Designing a nanobody against the ribosomal processing cysteine protease Prp

The target is Prp from Eubacteriales: MIEVSVQKDSISVIGHAGYAPPGQDIVCSAVTTHVQALAASIDNLTDDTPDYTIAPGVFILKIKDLSEKSRTLVDSFFIGICGIVDAYSDYVRIV

The starting nanobody, numbered sequentially like the target: EVQLVESGGGLVQAGGSLRLSCVASGITVEDSFLAWYRQPPGNERDWVATIIRKIIKYADSVKGRFTVSRDNAKNTLYLQMNSLEPEDTATYYCWDFYEDIWGQGTLVTVSS

Co-folded model of the target and the binder:
């Protein structure tokens, strides 16, 4: 199960989908792609230097003082994650 | 300055309905990343629903009973609560994710 939460100072994506064995889990791959694209997009498209953690099964982004460009990118990320939740609700949920 | 003001709370019998309002200033509800939370007496705040543009997501405990909407002309976010249960008793808050601003809350009491 991957749990997506929106908290006071952060957005987090934690866990593993368990859709398929590691290396074959397309749900984990889809979520990871969104996470990595968000981090890279903030770095390349904005002047922001947000505080975030990316590790296996963990993504945490601190949202304090984000520019409008970064907010748009985070909105886009959340929209993409919601699409995965809609398609794979047994493996990814918002909490 | 960003402000959120909740209203519409009150006492309602189980099975009843109530509509909460969150009037915003300093932000535009249409363009904002907003959420409803609730805090049952003596407990932590629980997520209820999130709205961003056309996407609305609900906690499992309220799905099918609660509906989020907004009126862009009044810059207001709504929470329509149907089939209310005593477990829905809580102070309800609206929250702006990016501004990290909460309203003062509005109390909903569901009696059996």

Every structure and outcome here comes from computed predictions of the interface, not from measured affinities.

Round 1. The short version for aspartate in place of the binder's Tyr98: likely much worse binding. This CDR3 tyrosine lies against the target's helical Arg71, Val74 and Asp75, hydrogen bonding to the helix backbone and the Asp75 side chain. The variant cannot be placed reliably, perhaps because it loses the ring and brings negative charge toward Asp75. The starting design remains the template, meaning the best design so far.

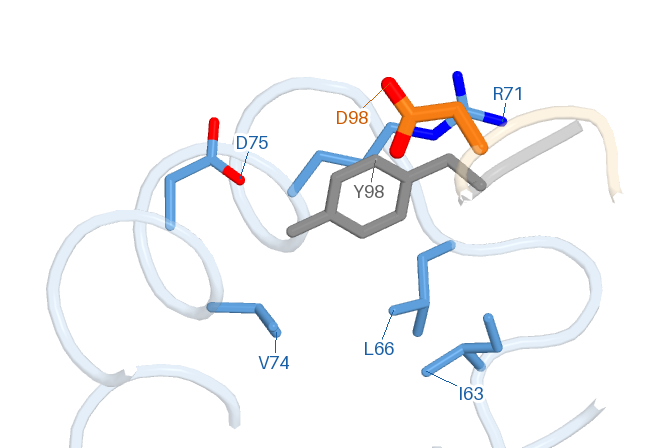
Aspartate (orange) in place of Tyr98 (gray), overlaid on the template's pose, with target residues including Arg71, Val74 and Asp75 in blue. The close-ups each come from a single predicted structure, whose polar contacts are dashed; the text goes by what most predictions agree on, which may be fewer bonds.

Round 2. A note on lysine in place of Ile52, in CDR2: it weakens predicted affinity. Isoleucine touches the target's Asp75 and Phe78. Lysine forms a salt bridge with Asp75 but leaves Phe78, while binder Asp60 gains a bridge to target Arg93. The new charge pairs apparently do not repay the lost nonpolar contact, and Ile52 stays.

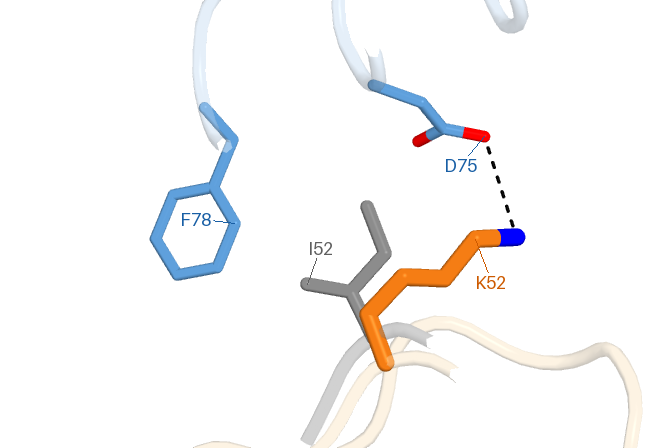
Lysine in place of Ile52, with target Asp75 and Phe78.

Round 3. In predicted binding, the variant with isoleucine in place of Phe33 is severely impaired. The CDR1 phenylalanine rests against the target's Val6 and Phe78, whereas the variant has no dependable bound arrangement. A branched side chain may be a poor substitute for a flat ring here. The template is unchanged.

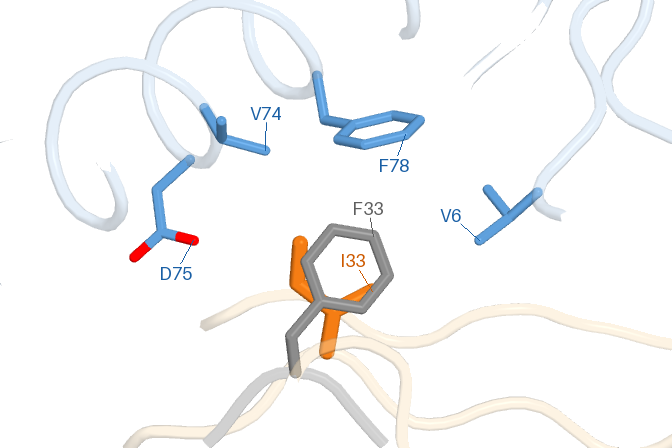
Isoleucine in place of Phe33, with target Val6, Val74, Asp75 and Phe78.

Round 4. So, isoleucine in place of Phe97 versus the template: the variant is predicted to bind tighter. This CDR3 position keeps the target's Val6 and Ile63 and gives up Ile11. Elsewhere, binder Ile52 reaches target Ile79, and binder Tyr98 loses its hydrogen bond to the backbone of target Asp75. The smaller hydrophobic side chain may let the nanobody settle more comfortably. Ile97 enters the template.

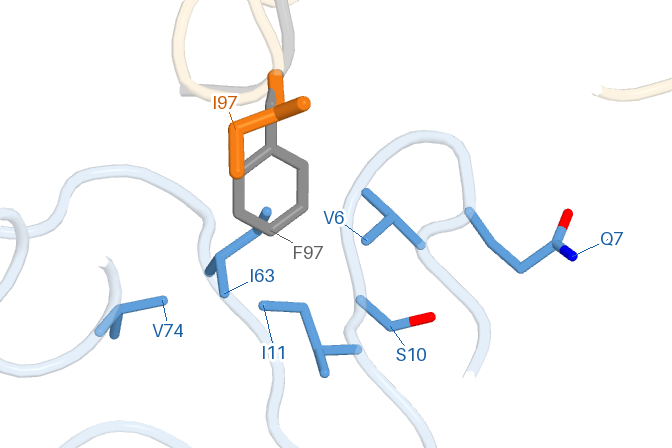
Isoleucine in place of Phe97, with target Val6, Ile11 and Ile63.

Round 5. With leucine in place of Ile55, binding is expected to be reduced. Both isomers meet the target's Ile79 and Cys82 from CDR2, so their own contacts do not explain the difference. Binder Ile52 does lose target Ile79, suggesting that the altered branching disturbs a neighbor. Leucine is not kept.

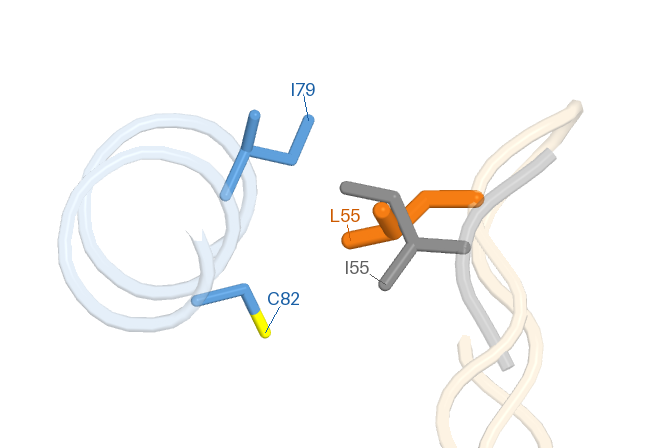
Leucine in place of Ile55, with target Ile79 and Cys82.

Round 6. The variant with leucine in place of Tyr98 is predicted to bind far less strongly. Tyrosine both covers and hydrogen bonds to the target's Arg71 and Asp75, and with leucine no trustworthy complex emerges. Hydrophobicity alone seems insufficient at this position, so the template stands.

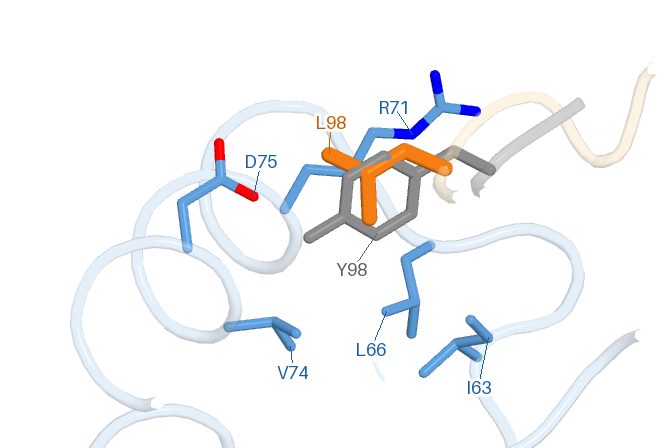
Leucine in place of Tyr98, overlaid on the template's pose, with target Arg71, Val74 and Asp75.

Round 7. The short version for leucine in place of Ile55 plus arginine in place of Glu99: likely much worse binding. Leucine still meets the target's Ile79 and Cys82, but in CDR3 a salt bridge to target Arg71 becomes an encounter between positive charges. Binder Ile52 and Ile97 also lose target Ile79 and Ile63, respectively. Since leucine alone costs less, the charge reversal probably adds to the damage. Neither mutation is kept.

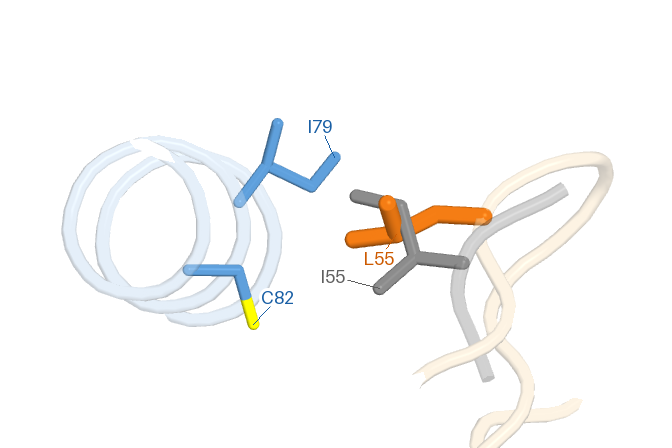
Leucine in place of Ile55, with target Ile79 and Cys82.

Round 8. A note on threonine in place of Ile52: it sharply weakens predicted affinity. Isoleucine now sits against the target's Asp75 and Ile79, while the variant's placement is uncertain. Threonine branches similarly but is smaller and polar, which again suggests a need for nonpolar bulk. Ile52 remains.

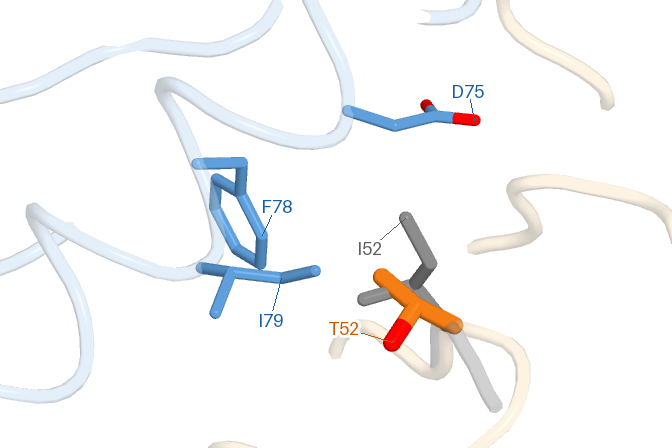
Threonine in place of Ile52, with target Asp75, Phe78 and Ile79.

Round 9. In modelled binding, the variant with serine in place of Asp100 is improved. The CDR3 aspartate touches the target's Lys8, next to the acidic Asp9. Serine instead hydrogen bonds to Asp9, plausibly turning a repulsion into an attraction. Binder Tyr98 trades packing against target Asp75 for Ile63, and the improvement comes despite binder Glu99 losing its salt bridge to target Arg71. Ser100 joins the template.

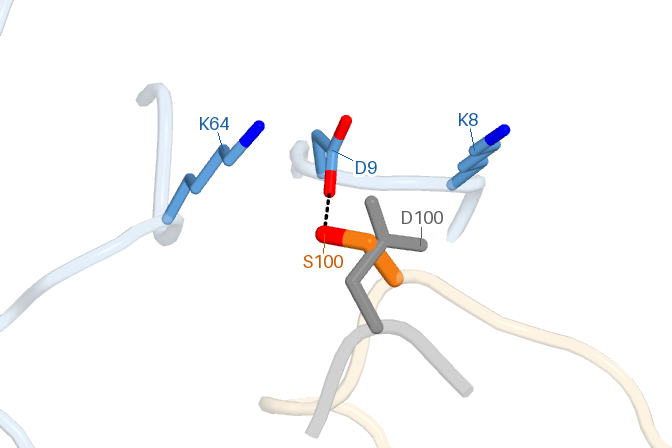
Serine in place of Asp100, with target Lys8, Asp9 and Lys64.

Round 10. So, threonine in place of Phe33 and phenylalanine in place of Tyr98 versus the template: the variant is predicted to bind more weakly. Phe33 now touches the target's Asp75 and Phe78; threonine hydrogen bonds to Asp75 but leaves Phe78. Binder Phe98 preserves the ring contacts without tyrosine's hydrogen bonds. Binder Tyr37, Thr50 and Ile52 also lose contacts, although Glu99 regains its salt bridge. The cost cannot be assigned to either mutation, and both are dropped.

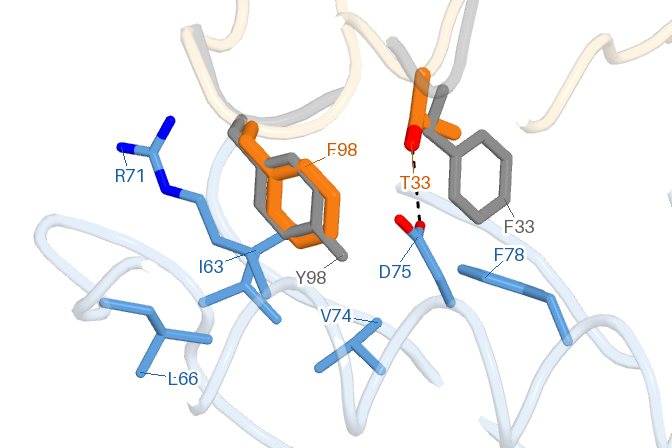
Threonine in place of Phe33 and phenylalanine in place of Tyr98, with target Arg71, Asp75 and Phe78.

Round 11. With isoleucine in place of Phe33 and histidine in place of Tyr98, binding is expected to be greatly reduced. The original rings both engage the target's Asp75 and its helix, but the variant cannot be positioned with confidence. Ile33 is already very costly alone in round 3, so this says little about histidine. The template holds.

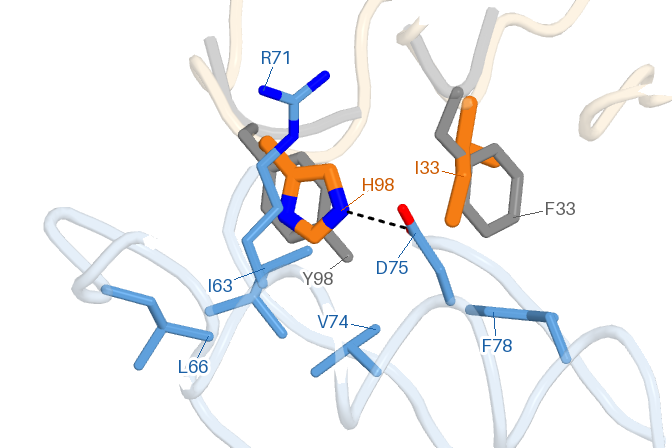
Isoleucine in place of Phe33 and histidine in place of Tyr98, with target Arg71, Asp75 and Phe78.

Round 12. The variant with threonine in place of Lys57 and histidine in place of Trp95 is predicted to bind far less strongly. In CDR2, lysine touches the target's Cys82 and Ile94 and forms a salt bridge with Asp86, which threonine merely touches. In CDR3, tryptophan covers the target's Val6, Gln7 and Lys8, whereas histidine finds no lasting partner. The whole nanobody shifts and sheds further contacts. Either loss could be responsible, and neither mutation is retained.

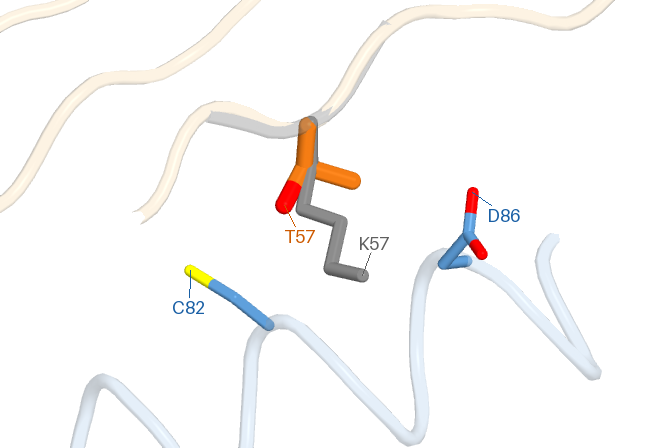
Threonine in place of Lys57, with the template overlaid on the new pose beside target Cys82 and Asp86.

Round 13. The short version for histidine in place of Phe33 plus valine in place of Ile55: likely better binding. Histidine keeps a flat ring against the target's Asp75 and Phe78 and adds a hydrogen bond to Asp75. Valine preserves contact with the target's Ile79 and Cys82. Binder Tyr98 regains packing against target Asp75, while binder Tyr37, Thr50 and Trp95 give up contacts. The new hydrogen bond is an appealing explanation, but neither mutation is tested alone. Both enter the template.

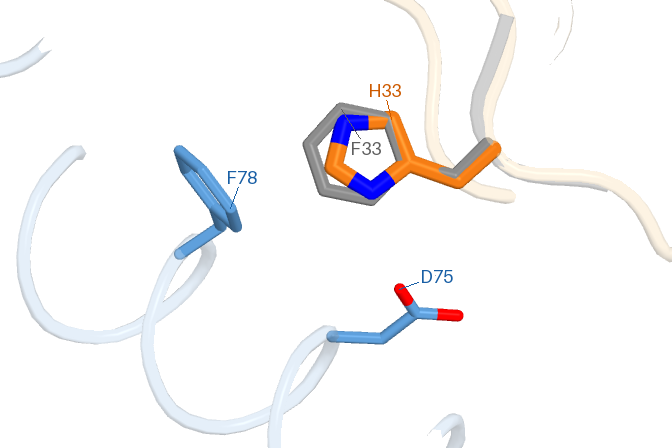
Histidine in place of Phe33, with target Asp75 and Phe78.

Round 14. A note on glutamine in place of Tyr98 with glutamate in place of Ser100: the pair greatly weakens predicted affinity. No reliable binding geometry emerges. Glutamine lacks the ring that lies against the target's helix, and glutamate puts an acid where serine hydrogen bonds to target Asp9. Both may contribute, and both are discarded.

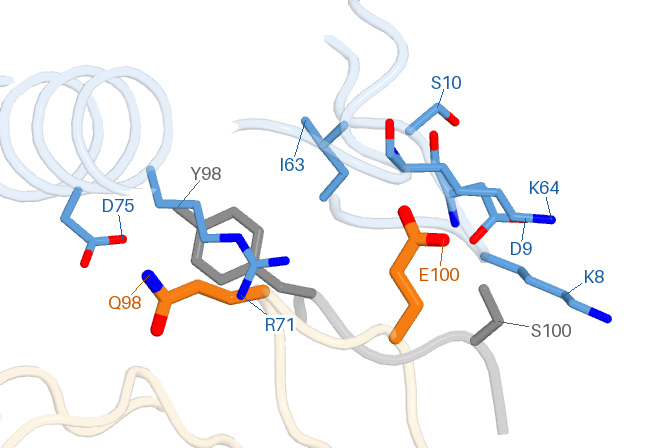
Glutamine in place of Tyr98 and glutamate in place of Ser100, overlaid on the template's pose, with target Asp9, Arg71 and Asp75.

Round 15. In computed binding, the variant with serine in place of Tyr98 is badly impaired. Tyrosine spans the target's Ile63, Arg71, Val74 and Asp75, while serine only grazes Arg71. A hydroxyl seems of little use without the ring's reach and surface. Tyr98 stays.

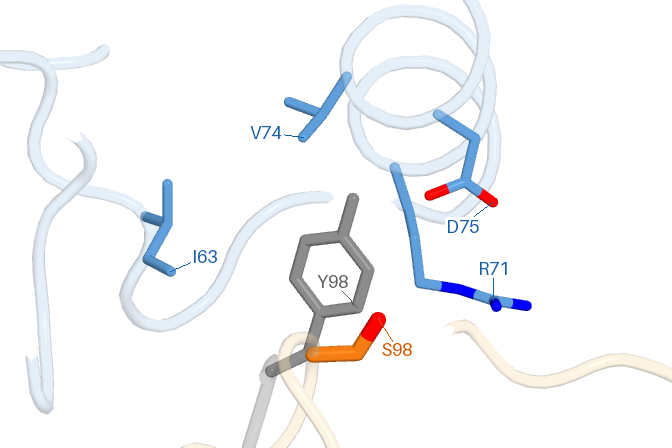
Serine in place of Tyr98, with target Ile63, Arg71, Val74 and Asp75.

Round 16. So, leucine in place of Ile52 and arginine in place of Tyr98 versus the template: the variant is predicted to bind much more weakly. Leucine retains the target's Asp75 and Ile79. Arginine forms salt bridges with the target's Glu68 and Asp75 but abandons Ile63 and Val74, while binder Tyr37, Thr50 and Trp95 recover contacts. Charge pairs may again be a poor exchange for nonpolar packing, although leucine could share the blame. Neither mutation is adopted.

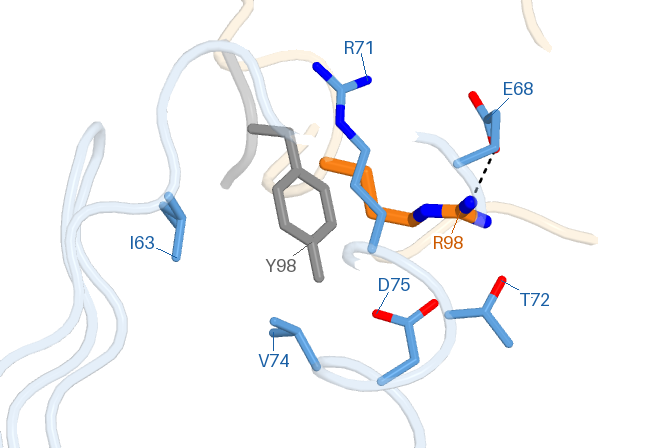
Arginine in place of Tyr98, with target Ile63, Glu68, Arg71, Val74 and Asp75.

The best design is the template from round 13, which carries His33, Val55, Ile97 and Ser100 and is predicted to bind far better than the starting nanobody.

Its sequence: EVQLVESGGGLVQAGGSLRLSCVASGITVEDSHLAWYRQPPGNERDWVATIIRKVIKYADSVKGRFTVSRDNAKNTLYLQMNSLEPEDTATYYCWDIYESIWGQGTLVTVSS

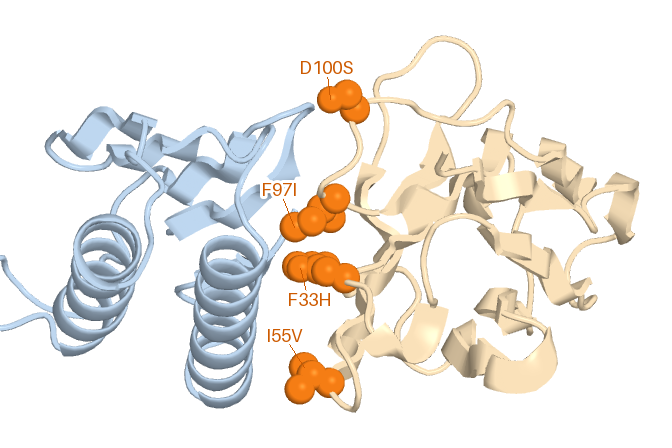
The final complex, with Prp in pale blue, the nanobody in pale orange and the side chains that differ from the start as orange spheres.

Against Prp, the predictions favor tyrosine at binder position 98, combining ring packing with hydrogen bonds to the target's Arg71 and Asp75. Every variant that replaces it fares worse. Along the same target helix, they favor a flat ring at binder position 33, possibly best with a hydrogen bond donor, as well as isoleucine at 52 and a beta-branched hydrophobic residue at 55. Binder Lys57, paired with target Asp86, and binder Trp95, against target Val6 and Lys8, appear worth keeping, though they are only tested together. The framework's Trp47 covers the target's Ile94 and Val95 but is never varied.

The predictions also prefer isoleucine to phenylalanine at binder position 97, and a small, neutral hydrogen bond partner at 100. They argue against placing an acid beside target Asp9, placing a positive charge at binder position 99 beside target Arg71, and giving up well-fitted nonpolar contacts to gain a salt bridge.